Mutations in a minibinder designed against a PIN domain-containing protein

Target sequence, from a PIN domain-containing protein: MSIVLIDTCVLTDLATPESECFPWSADTLECLDADHVFVINPIIYAECAIGYTTIEEMEAFIAHLDFSVKPLPHEALFLAGKAFLHYRKNKGLKSNVLPDFFIGAHAAVEKYLLMTRDKGRFSTYFPSVELILPFQ

Starting binder sequence, 68 residues: SRRREELRQLRAAKKRYRRIVYRLRRQGASSRKVLMRLRRLAHEAREQGNSPAARAARLIIREFFFEK

Folding the sequences together gives this model.
Amino acid sequence: MSIVLIDTCVLTDLATPESECFPWSADTLECLDADHVFVINPIIYAECAIGYTTIEEMEAFIAHLDFSVKPLPHEALFLAGKAFLHYRKNKGLKSNVLPDFFIGAHAAVEKYLLMTRDKGRFSTYFPSVELILPFQ
Amino acid sequence: SRRREELRQLRAAKKRYRRIVYRLRRQGASSRKVLMRLRRLAHEAREQGNSPAARAARLIIREFFFEK
């Protein structure tokens, strides 16, 4: 069984049937269901939580998806910090991209597949991560 | 009236969606599969401009997955 880390944009799609992107996220999840286990991490949890009024609603959603929440090992935290430093040295000016470095590093260290709609967020600093993308 | 027709269509769609939930559960479908099927039906109803059906799907989702 391959393990797929579900990026925040995909998790949000699955909660939002009115989204134009819902069909891809839902269909891809269904196609992978037989041979894959799906996980999120605390960073993805926190980003998705922005859209919830109560923790109980968030927990119910995650439970019905049967997604487990995996902690980031120290190796992933360290890699994220080093990758973000490299981004800053390459004159990266956006501070709001730090969550992407945690997510990419988690997938890289654990060798998860990463299901996302945004190739550019991960390919430069985590080229070893295999992405599941709508354009492939 | 338009409101009365929409309420009739809402009730009919809710009844259909409940039957789908019970059928899928009887077949052993996971909670995830049932939830995603209902959300796909909501998406399709919205794309078709079928407001009563889209609302029915949201109400059934809330009833089976998020209430109590």

The site is mostly helical. It combines hydrophobic target residues (L14, F22, L29, F61, L65) with acidic ones (D27, E30, D33, E56, E57), and takes in H64 and a loop carrying P17 and E18. The starting binder meets it mainly through helix 2, with further contacts from helix 3. All structures and binding effects described here are computed, and none has been measured. Each variant is made from, and compared with, the baseline, meaning the best design up to that point.

1. R46K and F65L alter binder R46, which rests on target E18 and hydrogen-bonds to its backbone, and binder F65, which lies against target H64 and bonds to it through the main chain. The result is a predicted gain, and both mutations enter the baseline. K46 still touches E18, the new leucine meets target A60 and H64, and binder L35 now reaches target F61 and L65. The smaller side chain at 65 may let the helices settle closer, although neither mutation is tested alone.

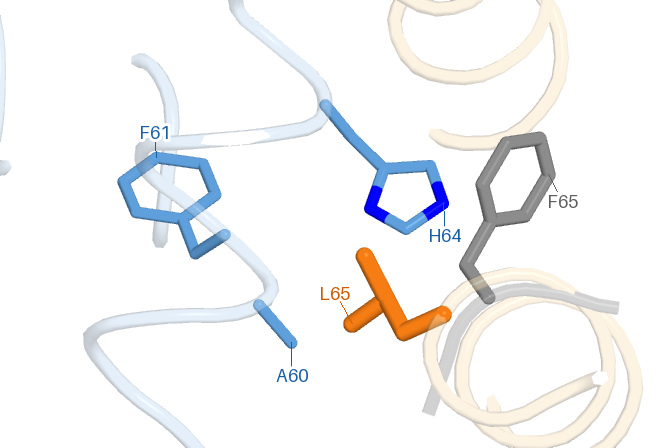
F65L beside target A60, F61 and H64, with the old side chain in gray, the new one in orange and target residues in blue. Each close-up shows one of several predicted models, with close polar atoms joined by dashes; a bond that most other predictions lack is treated as absent in the text.

2. R32M replaces an arginine that lies across target L29, F38 and L65, forms a salt bridge with D33 and hydrogen-bonds to the target backbone from H64 to D66. A predicted loss follows, and the baseline stands. Methionine keeps much of the packing and the main-chain bond to H64, but gives up the salt bridge and the other hydrogen bonds. This spot appears to need arginine's charged tip as well as its length.

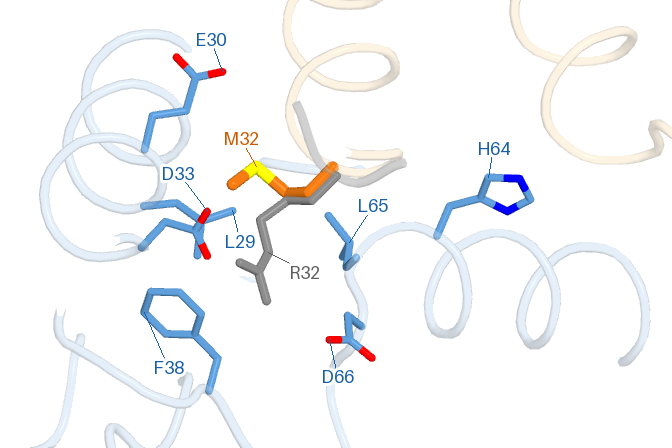
R32M among target L29, D33, F38, H64, L65 and D66.

3. M36D and L65G change the binder methionine that touches target L14 and L29 and the leucine that touches target A60 and H64. The predicted loss is large, and the pair is dropped. The variant cannot be placed reliably on the target, so its contacts are unknown. A carboxylate facing leucines on an acidic surface is probably costly, and glycine both removes packing and tends to weaken a helix. Either could be responsible.

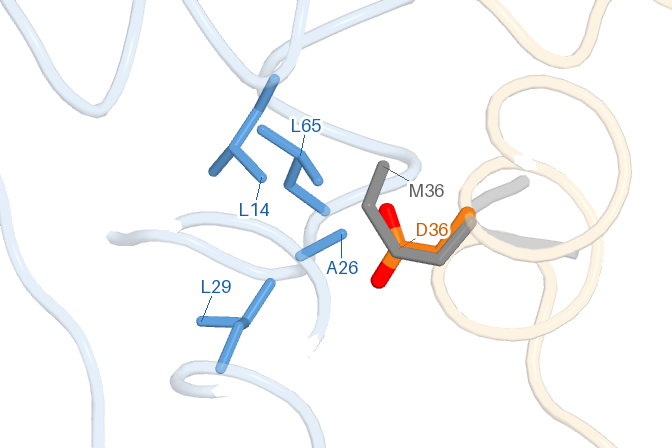
M36D, overlaid on the earlier design's pose, near target L14, A26, L29 and L65.

4. A56G removes a methyl group from a helix 3 residue that has no persistent contact with the target. Predicted binding is essentially unchanged, and alanine stays. Glycine makes no lasting contact either, and the helix seems to tolerate the added flexibility.

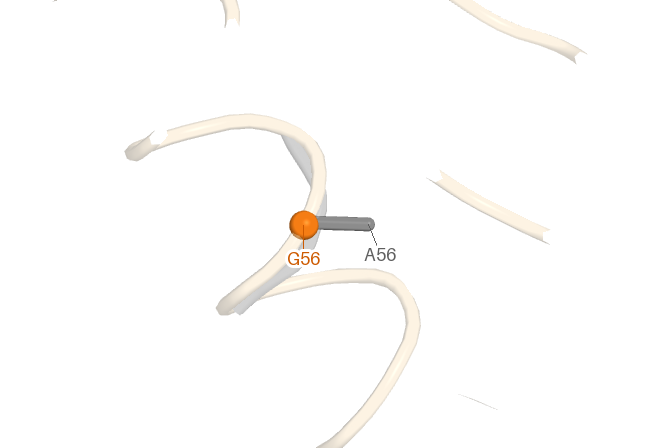
A56G, with no target residue near enough to be drawn.

5. R32S and F66H shorten the arginine that pairs with target D33 and replace the phenylalanine lying on target E56, E57 and A60. Together they bring a large predicted loss and are discarded. S32 retains only the main-chain bond to target H64 and contact with target L65. The histidine finds no stable partner, and binder R62 loses its salt bridge to target E57. Variant 2 suggests that removing R32 accounts for at least part of the effect.

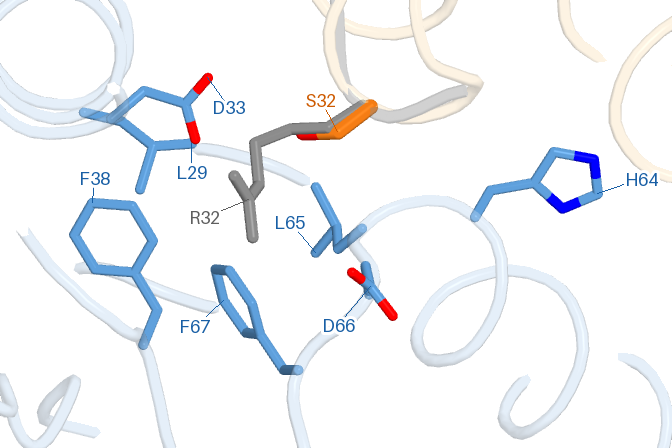
R32S with target L29, D33, F38 and H64 through F67.

6. M36L and A42Q act on helix 2, where M36 contacts target L14 and L29 and A42 contacts target P17. This variant gives a predicted gain and becomes the baseline. L36 sits against target L29 and E30, Q42 stays on P17, and new salt bridges join binder R32 to target D66 and binder K46 to target E18. Binder R39 loses contact with target P17 and F61. Leucine may offer a less flexible hydrophobic fit than methionine, but the credit cannot be divided between the mutations.

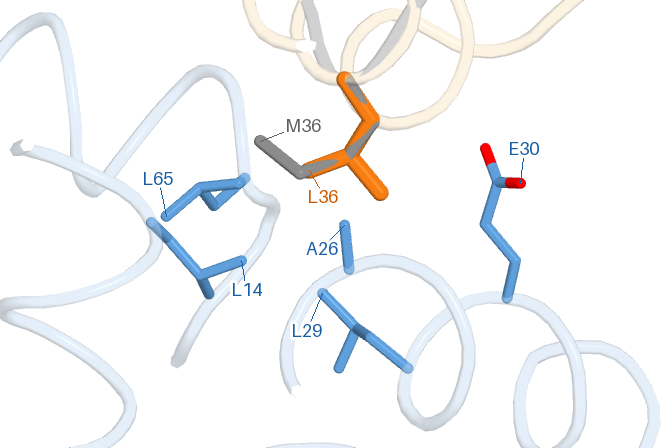
M36L beside target L14, A26, L29, E30 and L65.

7. S31P and F66R replace a serine next to target H64 and the phenylalanine on target E56, E57 and A60. The outcome is a predicted loss, so neither is kept. P31 still touches H64, whereas R66 has no consistent contact and the bridge from binder R62 to target E57 disappears. The cause could be these helix 3 changes, or proline constraining the backbone immediately before binder R32.

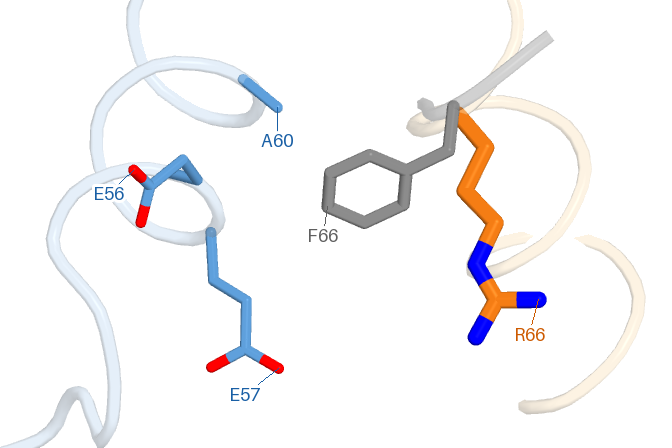
F66R near target E56, E57 and A60.

8. R39L exchanges a helix 2 arginine that at this stage touches target A15 and F22. It yields a predicted gain and is carried forward. L39 fits against target P17, F22 and F61. Binder S31 and Q42 gain hydrogen bonds to the target's H64 backbone and E18, respectively, while binder K46 loses its salt bridge. The arginine had no salt bridge here, and this nonpolar patch probably suits a compact hydrophobic side chain better.

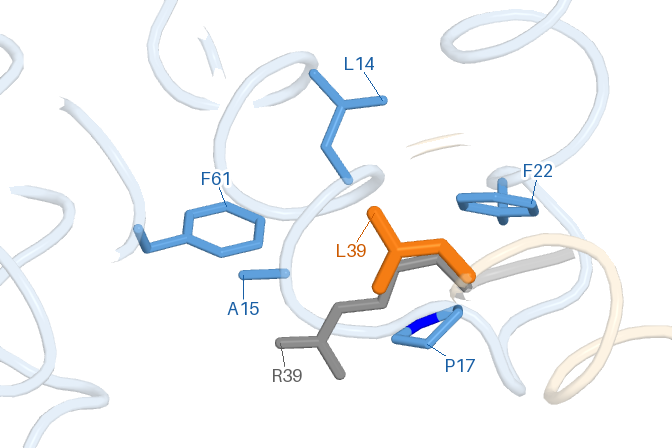
R39L among target L14, A15, P17, F22 and F61.

9. H43L and R58N remove a histidine that contacts target P17, F22 and P23 and hydrogen-bonds to the P17 backbone, along with an arginine paired with target E18. The combination is set aside after a predicted loss. L43 keeps contact with P17 and F22 but lacks the hydrogen bond and misses P23, and N58 makes no regular contact. Histidine's ability to pack and bond at once may matter, though this pair does not isolate it.

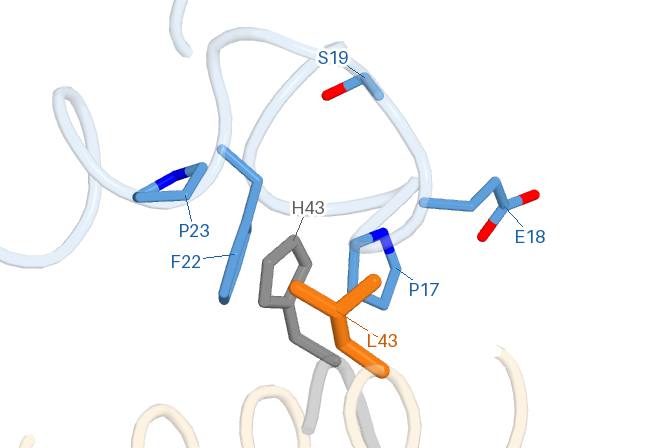
H43L beside target P17, E18, S19, F22 and P23.

10. K33A and K46R change two binder lysines, the first grazing target D33 and the second resting on target E18. Neither a clear gain nor a clear loss is predicted, and the baseline is retained. A33 has no lasting contact, R46 adds a salt bridge to E18, and binder S31 loses its hydrogen bond. The new ion pair may be worth little because water competes for both charges.

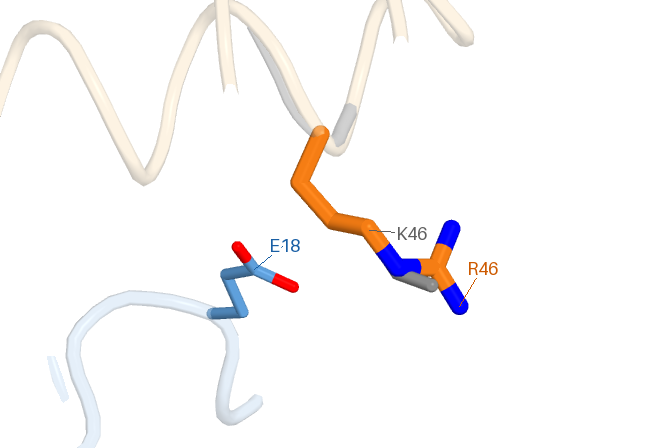
K46R next to target E18.

11. F66K by itself replaces the ring that lies on target E56, E57 and A60. The prediction hardly moves, and F66 remains. Lysine does not hold on to the target, and the bridge from binder R62 to target E57 is again lost, while binder E67 gains a main-chain bond to target H64. The ring's contacts thus look dispensable. That points toward R32S and S31P in variants 5 and 7, although those carry different residues at 66.

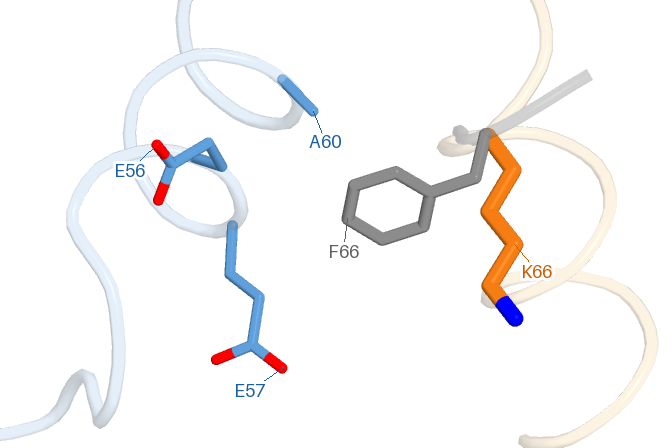
F66K near target E56, E57 and A60.

12. R58V takes away the helix 3 arginine that forms a salt bridge with target E18. Predicted binding stays about level, and the mutation is not adopted. Valine has no stable contact with the target, so the bridge appears to contribute little. By inference, H43L is the likelier source of the loss in variant 9.

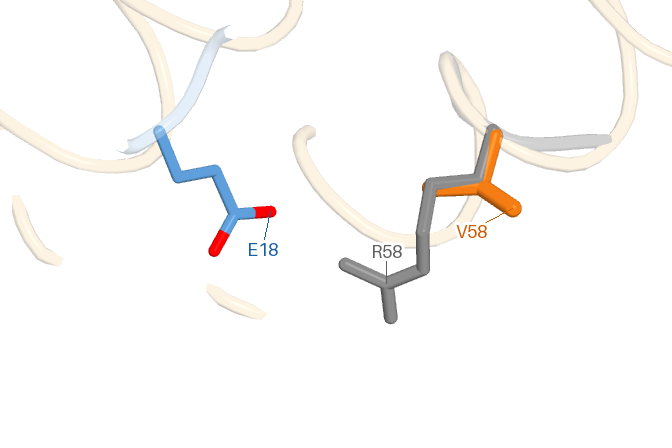
R58V with target E18.

13. L39I and Q42R alter the leucine on target P17, F22 and F61 and the glutamine that touches P17 and hydrogen-bonds to target E18. A large predicted loss results, leaving the baseline as it was. I39 touches the same residues as leucine, while R42 keeps P17 but loses E18. Binder R58 also parts from E18, and binder L65 from target F61. Isoleucine's branch near the backbone may shift the helix, or arginine may fit poorly beside the loop; the contacts do not distinguish these explanations.

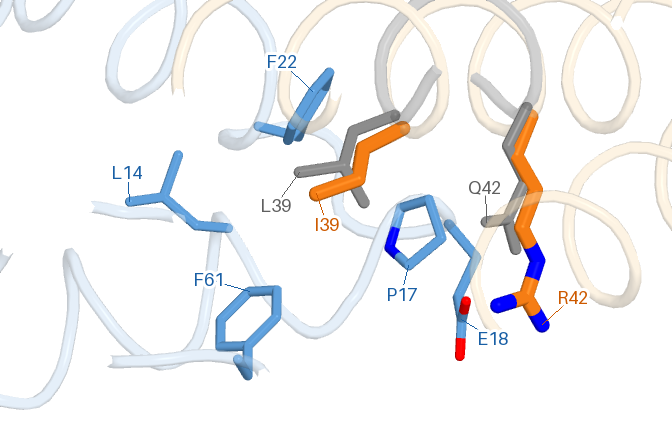
L39I and Q42R with target L14, P17, E18, F22 and F61.

14. R40K and F64D affect binder R40, which lies on target F22 and A26 and bridges to D27 and E30, and binder F64, which has packing and a main-chain bond with target H64. The variant is predicted to be roughly neutral and is not retained. K40 preserves the packing and salt bridges, though not arginine's bond to the A26 backbone, and D64 keeps only the main-chain bond. Lysine seems an adequate substitute, and the ring at 64 seems to add little.

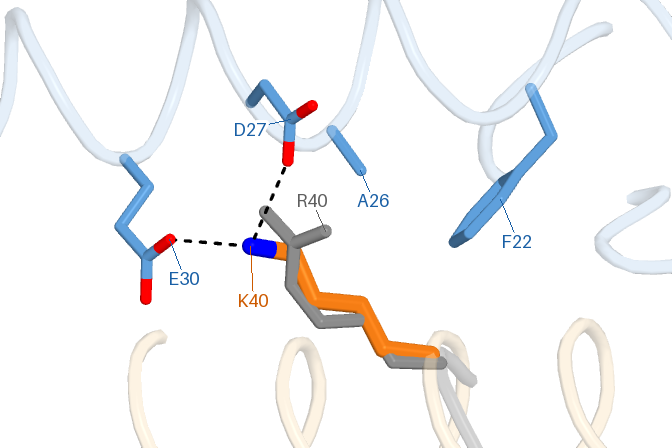
R40K beside target F22, A26, D27 and E30.

15. K46H replaces the lysine that leans on target E18. No appreciable change is predicted, so lysine stays. Histidine maintains the contact and adds a hydrogen bond to E18. As in variant 10, an extra polar interaction here may do little more than replace one with water.

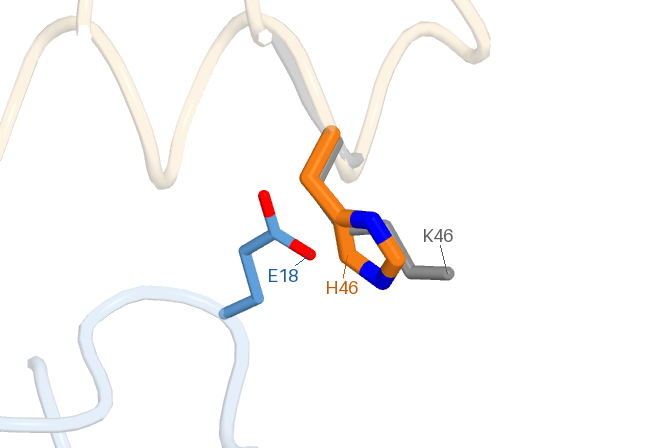
K46H next to target E18.

16. R40S and K46H shorten the arginine paired with target D27 and E30 and again replace the lysine on target E18. Predicted binding is comparable to that of the baseline, which is kept. S40 only brushes target F22 and A26 and forms no salt bridges, while H46 bonds to E18. Since K46H alone is neutral, the many contacts of R40 apparently bring little net benefit.

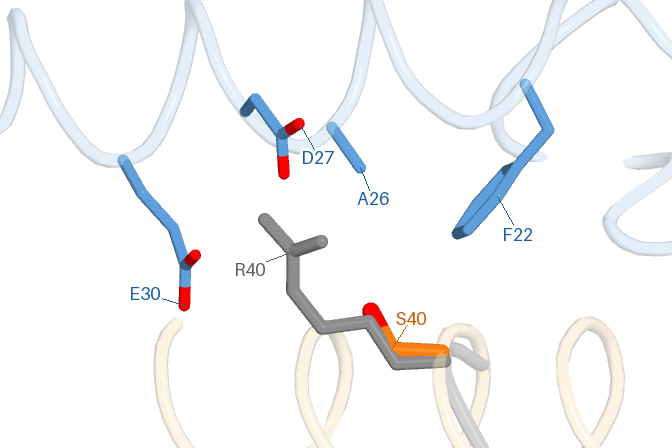
R40S beside target F22, A26, D27 and E30.

17. Q42N and L65Q modify the binder glutamine on target P17 and E18 and the binder leucine on target A60, F61 and H64. The pair makes little predicted difference and is not carried forward. N42 keeps its packing without the hydrogen bond to E18. Q65 touches F61 and H64 and bonds to the F61 backbone, and binder H43 gains a bond to the backbone of target S19. These additions may offset what is lost.

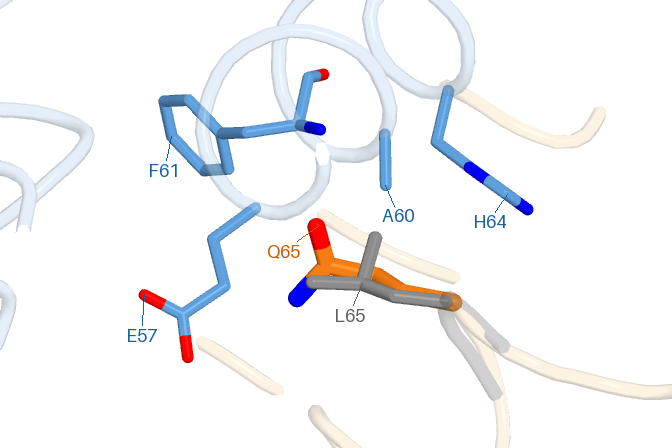
L65Q with target E57, A60, F61 and H64.

18. L7E and K46R change a helix 1 leucine with no regular target contact and the lysine beside target E18. The predicted effect is negligible, and the baseline holds. E7 likewise stays off the target, and R46 forms a salt bridge with E18, while binder R32 and R40 lose a little packing. The result is consistent with position 46 accepting several polar side chains.

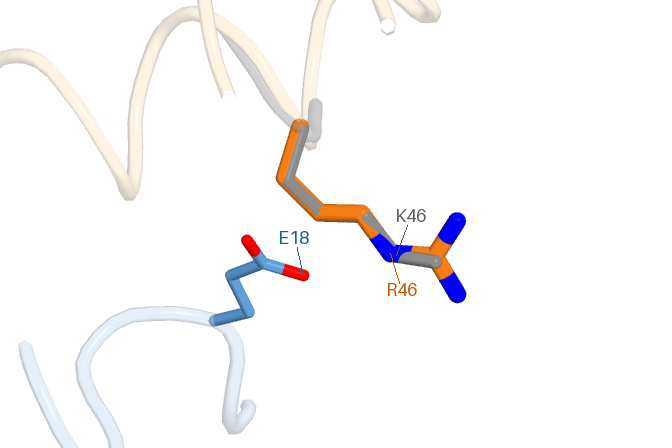
K46R beside target E18.

The best design is variant 8, which carries M36L, R39L, A42Q, R46K and F65L. It shows a large predicted gain over the starting binder, and its interface is modelled with confidence.

Final binder sequence: SRRREELRQLRAAKKRYRRIVYRLRRQGASSRKVLLRLLRLQHEAKEQGNSPAARAARLIIREFLFEK

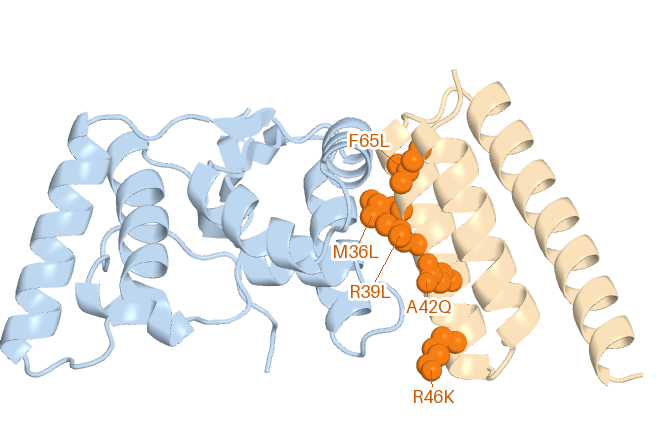
The final complex, with the target in pale blue, the binder in pale orange and side chains that differ from the start as orange spheres.

Against this target, the predictions favor an interface carried by helix 2, with a hydrophobic center flanked by side chains that bond to the target backbone. Binder L35, L36 and L39 cover the surface formed by target P17, F22, L29, F61 and L65, and leucine at 39 is the one gain traced to a single mutation. On one side, position 32 favors arginine, which combines packing, backbone hydrogen bonds and salt bridges to target D33 and D66. On the other, histidine is probably preferred at 43, against target P17 and P23, and a neutral amide suits position 42. In helix 3, position 65 accepts leucine or glutamine against target F61 and H64.

Binder positions 40, 46, 58, 64 and 66 each tolerate some substitution, and although the site is acidic, extra salt bridges to target E18 bring no evident predicted gain. The predictions disfavor replacing R32. On the weaker evidence of paired mutations, they also argue against proline at 31, leucine at 43, aspartate at 36 together with glycine at 65, and isoleucine at 39 together with arginine at 42.